The binder, an antibody Fv, covered an acidic loop and a neighbouring, partly hydrophobic strand on YrbL, a PhoP regulatory network protein from Cloacibacillus. All structures and binding outcomes here came from computational prediction, not from measurement.

Target (possibly a single domain): MLYLKELIGSGSVRDCYLQPCDQNKCVKVVKKQSNLPELEREIKIAKLVYPFLKEFIVDYEDSLTDTNKGAGLVCGLVKNDDDGLPAQPLIKYLHSGGNITDIKDEIDNLMSTIISCGLFFYDFNWGNFVVRNCEKAKRFFFIDLKGLHKNGYLGYLKMERSIAPLARIIMFRRIRRFYREIGLTFPFEILCREKMFSSVLVKVRLR

Starting Fv: VH: QVQLVQSGAELKKPGSSVKVSCKASGYDFTSKTMNWVKQAPGQGLEWIGRIYPKSGDTHYNQDFKDKATLTVDKSTNTAYMELSSLRSEDTAVYYCARIYDGILDDWGQGTLVTVSS VL: DIQMTQSPSTLSASVGDRVTITCKASENVYIYLSWYQQKPGKAPKLLIYGASKLATGVPSRFSGSGSGTDFTLTISSLQPDDFATYYCGQVWGGPRTFGQGTKVEVK

Folding the sequences together gives this model.
Amino acid sequence: MLYLKELIGSGSVRDCYLQPCDQNKCVKVVKKQSNLPELEREIKIAKLVYPFLKEFIVDYEDSLTDTNKGAGLVCGLVKNDDDGLPAQPLIKYLHSGGNITDIKDEIDNLMSTIISCGLFFYDFNWGNFVVRNCEKAKRFFFIDLKGLHKNGYLGYLKMERSIAPLARIIMFRRIRRFYREIGLTFPFEILCREKMFSSVLVKVRLR
Amino acid sequence: QVQLVQSGAELKKPGSSVKVSCKASGYDFTSKTMNWVKQAPGQGLEWIGRIYPKSGDTHYNQDFKDKATLTVDKSTNTAYMELSSLRSEDTAVYYCARIYDGILDDWGQGTLVTVSS
Amino acid sequence: DIQMTQSPSTLSASVGDRVTITCKASENVYIYLSWYQQKPGKAPKLLIYGASKLATGVPSRFSGSGSGTDFTLTISSLQPDDFATYYCGQVWGGPRTFGQGTKVEVK
Repeated sequence: MLYLKELIGSGSVRDCYLQPCDQNKCVKVVKKQSNLPELEREIKIAKLVYPFLKEFIVDYEDSLTDTNKGAGLVCGLVKNDDDGLPAQPLIKYLHSGGNITDIKDEIDNLMSTIISCGLFFYDFNWGNFVVRNCEKAKRFFFIDLKGLHKNGYLGYLKMERSIAPLARIIMFRRIRRFYREIGLTFPFEILCREKMFSSVLVKVRLR
Repeated sequence: QVQLVQSGAELKKPGSSVKVSCKASGYDFTSKTMNWVKQAPGQGLEWIGRIYPKSGDTHYNQDFKDKATLTVDKSTNTAYMELSSLRSEDTAVYYCARIYDGILDDWGQGTLVTVSS
Repeated sequence: DIQMTQSPSTLSASVGDRVTITCKASENVYIYLSWYQQKPGKAPKLLIYGASKLATGVPSRFSGSGSGTDFTLTISSLQPDDFATYYCGQVWGGPRTFGQGTKVEVK
């Protein structure tokens, strides 16, 4: 049983504590017991997306761990190389004067991978991402995976089957909105490279 | 043993500039950020900014963005802070401080900069 | 920027007294709060990091507590060496910021 003491992050549904035995890990616990299935769902999502997103996500344990605050999800804690602090959420990075162009290639690569692999995330909140200061560059991490669309999860398991075109259009519009909000130009060449969007490129080149 | 040794006191006229040095020893200088802190006479502590010596990446407190310039010389393990367009309100003790695990835990002895006509 | 407010600004105490200093952050800093001691003419010295962890070589009469926005430094039995100014400082986000300081002086 882990004894959690040090709160290092909090959201609407869950708290994040420092792992008491490993300062490079954190433990996510739900604020309400009724939300426990979201932790189990995040483990399943992490396993599903790992072959495609491994460079953009942390390691997740395969099962929940007992803690003094209930069942917890142990995962990696993204830390900066330069100051040893937890990596900043994207919103804090930008509001403290961080340069978005330093992470543009990372963002483009992540979004290209999501689109090309048929993954359907609908939650591109700035709080779902952190920016890591590395020795020579900055890295971009997707730290909250619970936003995978229910139908996208099932569609991912059956990639050779058609997934509702409307759901894909909605995700694409949310990605473009995300780019607009952070001050980047969406790289339309991502759409030209992806088989599933090539035939509708003209109709999907919306806002 | 970590040591941060700062340059000596400076007496400057308004409108001039000053460059304070901070020589580090006892650790890998390039691997940790160097921070600078101002303390005006009888006042509290004010963070100026930090520099990551490996990359040269800097981050400044907005209040010092046009006042301070942080640099490093990796060959001498020395950090520098230059204050431009000195005014009387720039009179203070200036500290360098190393961060370790997000903590400012090793401080230089301080450098008094006095700006007077 | 995250503002740090200490209370009291000045505290008169005698040797042996229990001293309590509080620090309030304008927004959640979780556990990323440190306490520093400074004596006249000297650099600040780290006492407490991570809100409650005692720095190496610091006497056990010093303790820290709190998380989020409300933090406390306690000296369980004030010693002559403890008359100094104390600062809290946050390292959670944005520019690093400090409290205005609390001077602990002889009653």

Numbering is sequential along each chain. At the start, the heavy chain gripped target Asp82 and Asp83 in the loop and reached target Glu135 and Lys138. The light chain lay over target Glu6 to Ser10, Leu85 and Pro86. Each design was built on the best so far, called the parent.

In the heavy D101G + G102Y design, the predicted bond with the target was far weaker than in the parent. In CDR-H3, Asp101 had only grazed the target, but Gly102 had made a backbone-to-backbone hydrogen bond with target Asp83. The variant could not be placed reliably. A tyrosine ring may have been too large for such a close approach.

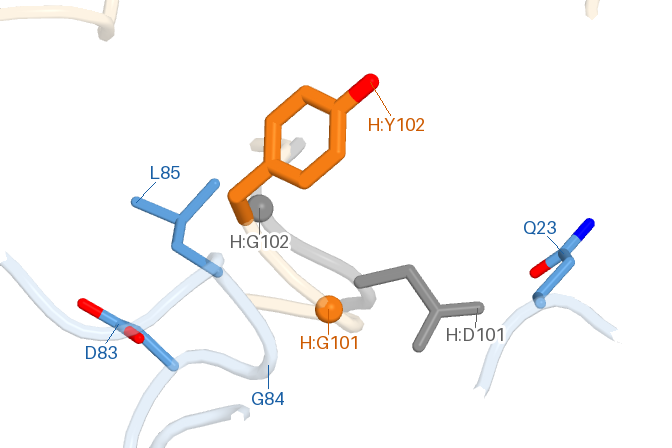
Heavy D101G + G102Y overlaid on the parent's pose near target Asp83 and Leu85, with old side chains gray, new ones orange and the target blue. In every panel, a dashed line is a polar contact in that particular model; a bond that most other predictions lack is treated as absent in the text.

In this model, heavy Y52K + heavy G102R + light G94I appeared to leave the binder much worse at binding. Heavy Tyr52 had rested against target Asp82 and Glu135, while light Gly94 was peripheral. Although positive charges might seem suited to this acidic surface, no dependable pose emerged. Losing the ring or crowding heavy position 102 could have been responsible.

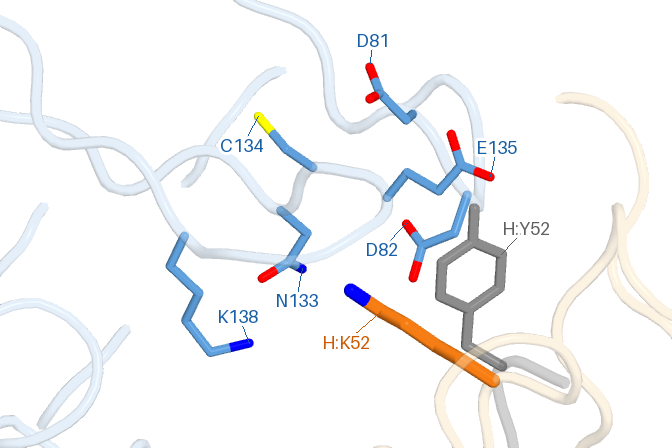
Heavy Y52K near target Asp82 and Glu135.

Predicted binding strength for heavy R50T + D101N + G102L seemed far lower than for the parent, and the pose was uncertain. Threonine could not reproduce the salt bridge from Arg50, in CDR-H2, to target Asp82. Leucine again put bulk at position 102, so there were at least two plausible causes.

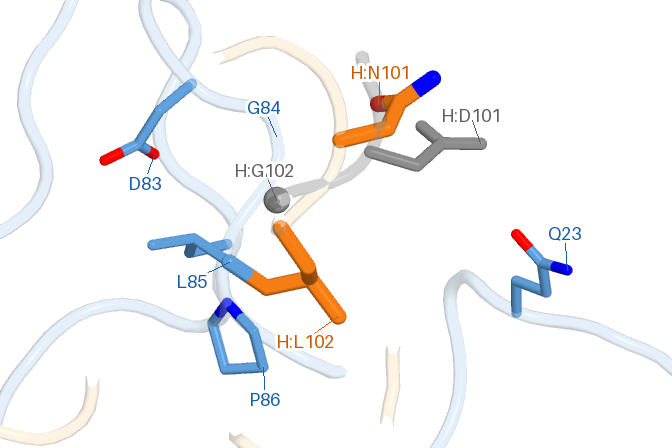
Heavy D101N + G102L near target Asp83, Gly84 and Leu85.

With heavy G102L + light Y30S + light Y32T, the modelled bond was much weaker. In CDR-L1, Tyr30 had covered target Leu7 to Ser10 and hydrogen-bonded to the Ser10 backbone, while Tyr32 had lain against target Ile8, Leu85 and Pro86. Small polar residues probably could not cover these surfaces, though heavy Leu102 was also a suspect. No trustworthy complex formed.

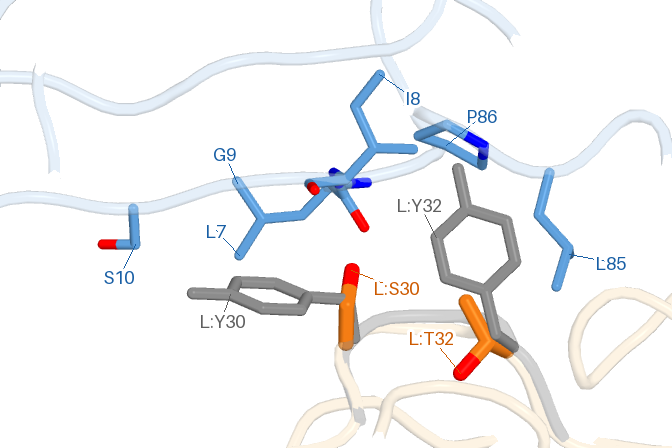
Light Y30S + Y32T overlaid on the parent's pose near target Ile8, Ser10 and Leu85.

Heavy S31L + light V91I appeared to leave the modelled binder worse at binding, and its position was unresolved. Heavy Ser31 had skimmed target Asp81 and Asp82, and light Val91 had touched target Leu85. Both replacements added hydrophobic bulk, but the contacts did not show which one mattered.

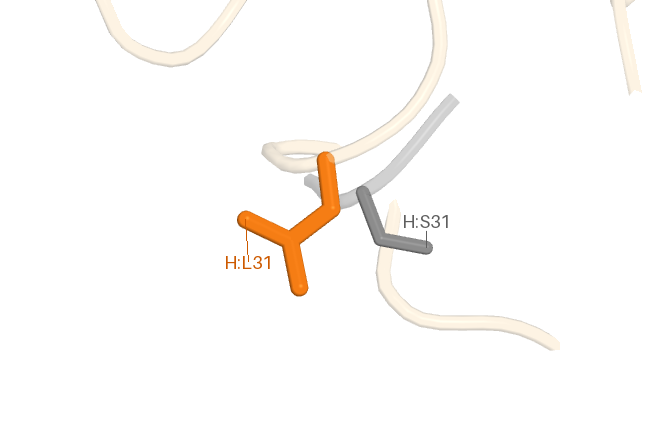
Heavy S31L, with no target residue close enough to draw.

Predicted binding strength for heavy G102A + light R96Y was far higher, and this design became the parent. Heavy Ala102 kept the backbone bond to target Asp83 and added contact with target Leu85, suggesting room for a methyl group. Light Tyr96 gave up the arginine's salt bridge to target Asp83 and only brushed the loop. Elsewhere, heavy Thr33 traded packing against target Asp82 for another hydrogen bond to its backbone. Salt bridges from heavy Asp57 to target Lys138 and from light Glu27 to target Lys92 disappeared. Fit may have mattered more than these charge pairs, though neither replacement could be credited alone.

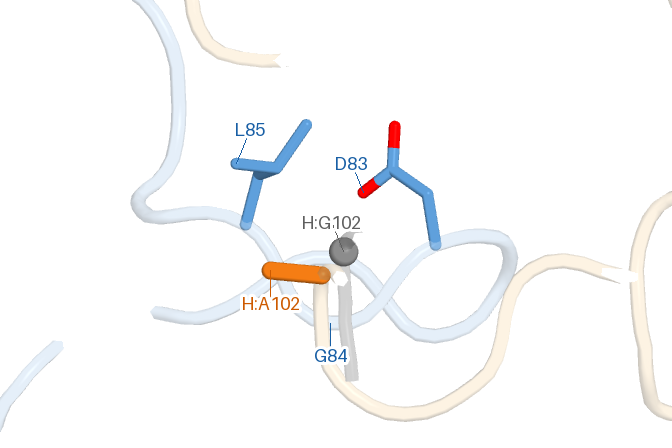
Heavy G102A beside target Asp83, Gly84 and Leu85.

In the heavy T33I + I99M design, the predicted bond was about as strong as in the parent, which was retained. Ile33, in CDR-H1, lost the threonine's hydrogen bonds to target Asp82 and instead leaned on target Asp82 and Asp83. Met99 touched target Asp83 as isoleucine had. The new packing may have offset the lost bonds.

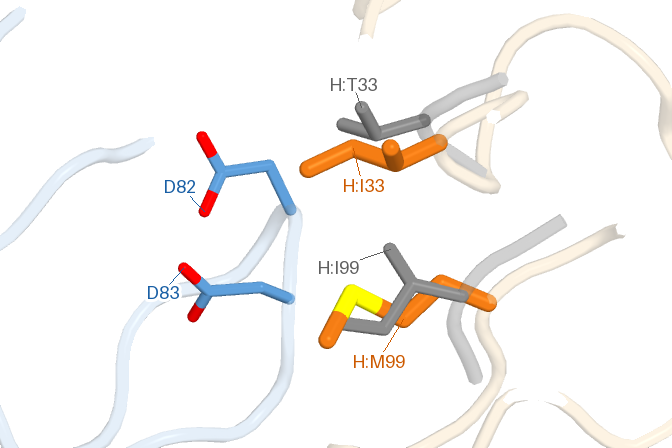
Heavy T33I + I99M beside target Asp82 and Asp83.

In this model, heavy T33I + K54A + L104I left the binder far worse at binding. Ile33 retained the backbone-to-backbone bond with target Asp82, and position 104 had no consistent target contact before or after. The clearest loss was in CDR-H2, where Lys54 had lain along target Glu135 and formed a salt bridge with it. Alanine hardly reached that residue.

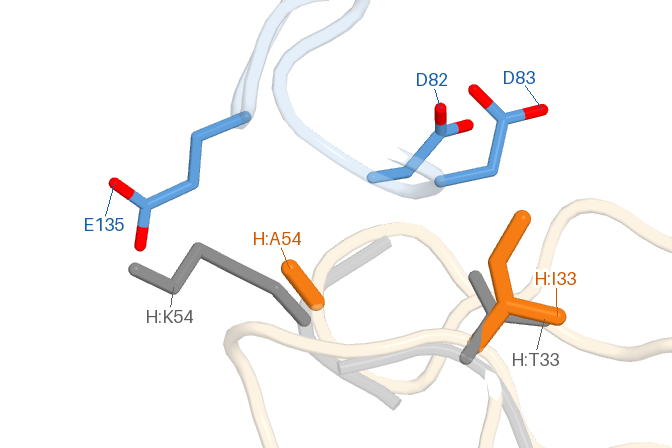
Heavy T33I + K54A with target Asp82, Asp83 and Glu135.

Predicted binding strength for heavy T33I + L104I seemed lower than for the parent. Ile33 touched target Asp82 without hydrogen bonds, and Ile104 made no lasting contact. The drop was smaller than in the previous design, which differed only by K54A, supporting a real contribution from heavy Lys54. The remaining loss could have come from either isoleucine.

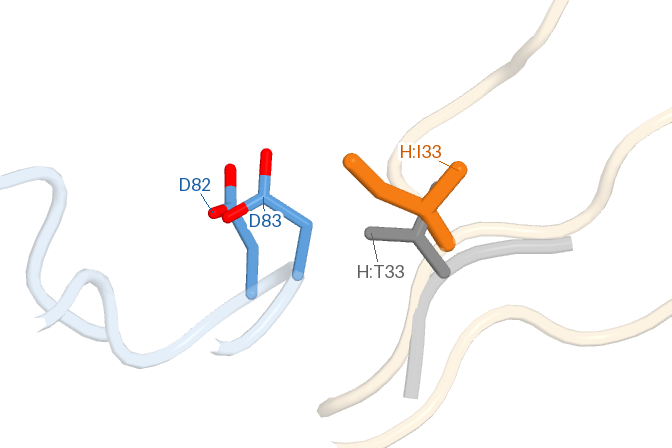
Heavy T33I beside target Asp82 and Asp83.

For heavy S31N + light K53E, the computed bond was far weaker, with no reliable docking. Heavy Ser31 had scarcely met target Asp81, whereas light Lys53, in CDR-L2, had formed a salt bridge with target Glu6. Reversing that charge probably turned attraction into repulsion.

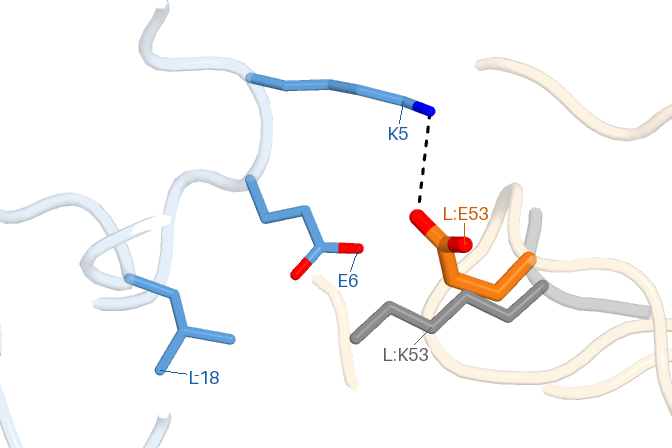
Light K53E near target Lys5, Glu6 and Leu18.

In this model, heavy T33A + heavy D57E + light G50R appeared to make the binder much better at binding, and all three were carried into the new parent. Light Gly50 had merely grazed target Glu6. Arginine took over the salt bridge to it from light Lys53, lay against target Leu18 and Gln23, and hydrogen-bonded to Gln23. The longer heavy Glu57 restored the bridge to target Lys138, despite sitting near the like charge of target Asp82. Heavy Ala33 kept only the backbone-to-backbone bond with target Asp82, and heavy Lys32 gained a hydrogen bond to the target Asp81 backbone. The arginine was a plausible main contributor, but was never tested alone.

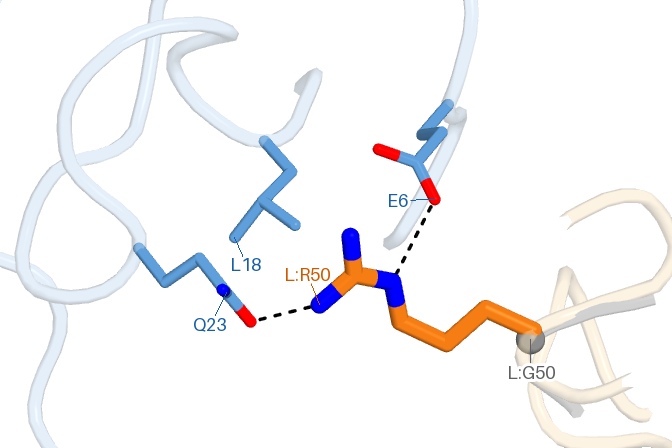
Light G50R with target Glu6, Leu18 and Gln23.

Predicted binding strength for heavy D101Y + light Y30H fell far below the parent's, and no firm pose was found. By this point heavy Asp101 formed a salt bridge with target Lys79, which tyrosine could not make. Histidine, smaller than light Tyr30, may also have covered the strand poorly and missed the target Ser10 backbone.

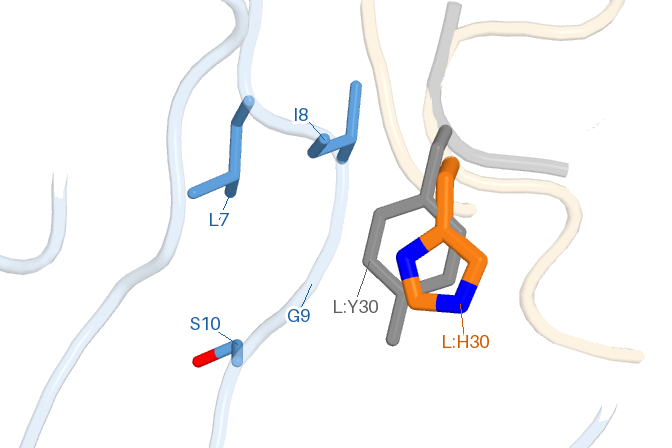
Light Y30H beside target Leu7, Ile8, Gly9 and Ser10.

In the heavy R50L + heavy I99T + light Y32F design, the predicted bond was much weaker and the placement doubtful. Heavy Arg50 had been bridging both target Asp82 and Asp83, so leucine likely left those charges poorly compensated. Threonine shrank the heavy side chain next to target Asp83. Phenylalanine kept the ring at light position 32, but its own effect could not be separated.

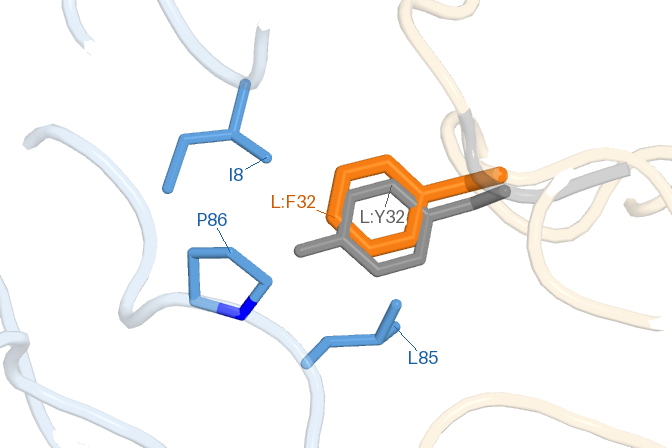
Light Y32F beside target Ile8, Leu85 and Pro86.

Heavy Y100L + light Y32S appeared to leave the modelled binder far worse at binding, without a settled pose. Heavy Tyr100 had made only glancing contact with target Asp83. The likelier cause was removing the light Tyr32 ring from target Ile8, Leu85 and Pro86.

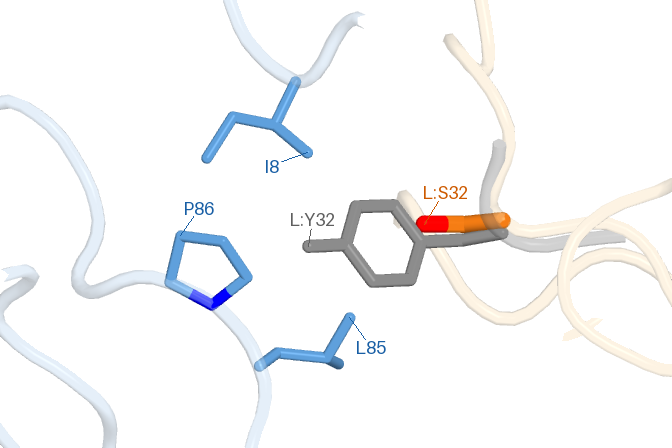
Light Y32S overlaid on the parent's pose near target Ile8, Leu85 and Pro86.

Predicted binding strength for heavy S55M + heavy D101E + light Y32N seemed far lower, and the complex was ill defined. Heavy Ser55 had been marginal to target Glu135. Heavy Glu101 kept the charge that had paired with target Lys79, though with a longer reach. Asparagine at light position 32 was probably a poor partner for the hydrophobic patch.

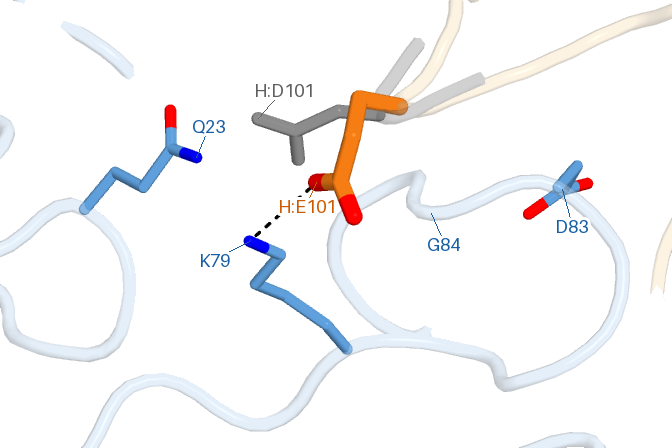
Heavy D101E near target Gln23, Lys79 and Asp83.

With heavy R50Q + heavy Y52F + light W92Q, the computed bond was far weaker, and no convincing arrangement emerged. Neutral glutamine could not replace the salt bridges from heavy Arg50 to target Asp82 and Asp83. Heavy position 52 lost its hydroxyl, and light position 92 lost the ring that had rested on target Pro86. Any of these could have contributed.

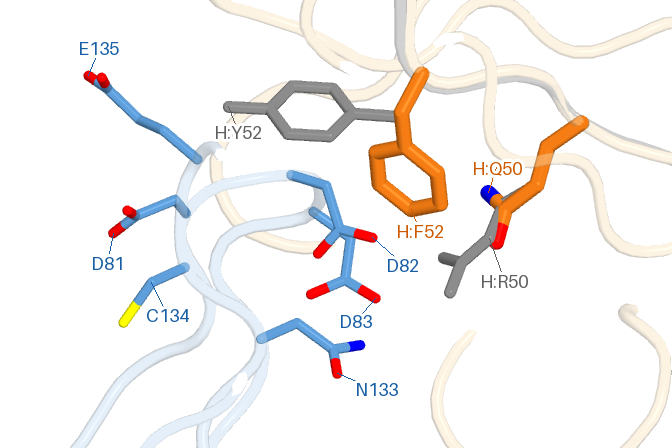
Heavy R50Q + Y52F overlaid on the parent's pose near target Asp82, Asp83 and Glu135.

In this model, heavy S31R + light I31D left the binder much worse at binding, with its location uncertain. Heavy Ser31 had been at the fringe, by target Asp81. Light Ile31 had sat against target Glu6 and Ile8, where aspartate would be expected to repel the first and pack poorly with the second.

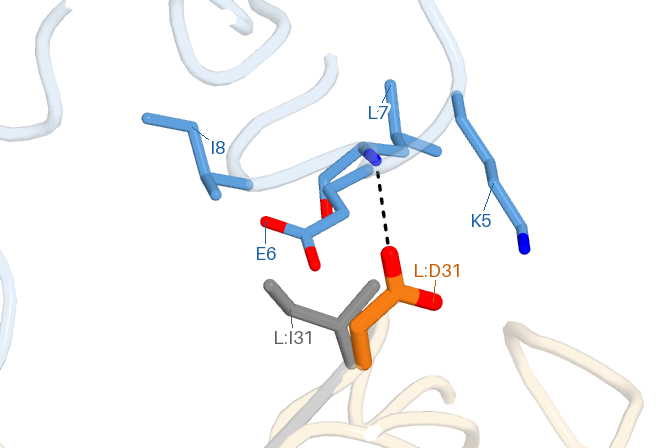
Light I31D near target Glu6, Leu7 and Ile8.

The best design overall carried heavy T33A + D57E + G102A and light G50R + R96Y. Its interface was modelled with confidence, and it was predicted to bind far better than the starting Fv.

Final Fv: VH: QVQLVQSGAELKKPGSSVKVSCKASGYDFTSKAMNWVKQAPGQGLEWIGRIYPKSGETHYNQDFKDKATLTVDKSTNTAYMELSSLRSEDTAVYYCARIYDAILDDWGQGTLVTVSS VL: DIQMTQSPSTLSASVGDRVTITCKASENVYIYLSWYQQKPGKAPKLLIYRASKLATGVPSRFSGSGSGTDFTLTISSLQPDDFATYYCGQVWGGPYTFGQGTKVEVK

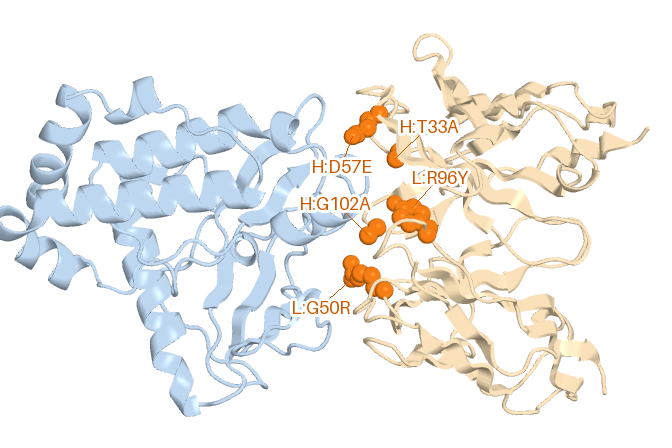
The final complex, with the target pale blue, the binder pale orange and side chains that differ from the start as orange spheres.

The predictions favored charges matched to the target: heavy Arg50 for target Asp82 and Asp83, heavy Lys54 for Glu135, light Arg50 for Glu6, and the acidic heavy Glu57 and Asp101 for Lys138 and Lys79. They favored small side chains at heavy 33 and 102, where the binder's backbone met the acidic loop. They also favored aromatic and hydrophobic cover, with light Tyr30, Ile31, Tyr32 and Trp92 over the target's strand, Leu85 and Pro86, and heavy Tyr52 against target Asp82 and Glu135.

They disfavored anything larger than alanine tried at heavy 102, neutral residues at heavy 50 or 54, acids facing target Glu6, and small polar substitutes for the light-chain tyrosines. Because replacements always came in groups, these preferences were inferences, with heavy Lys54 the most directly supported.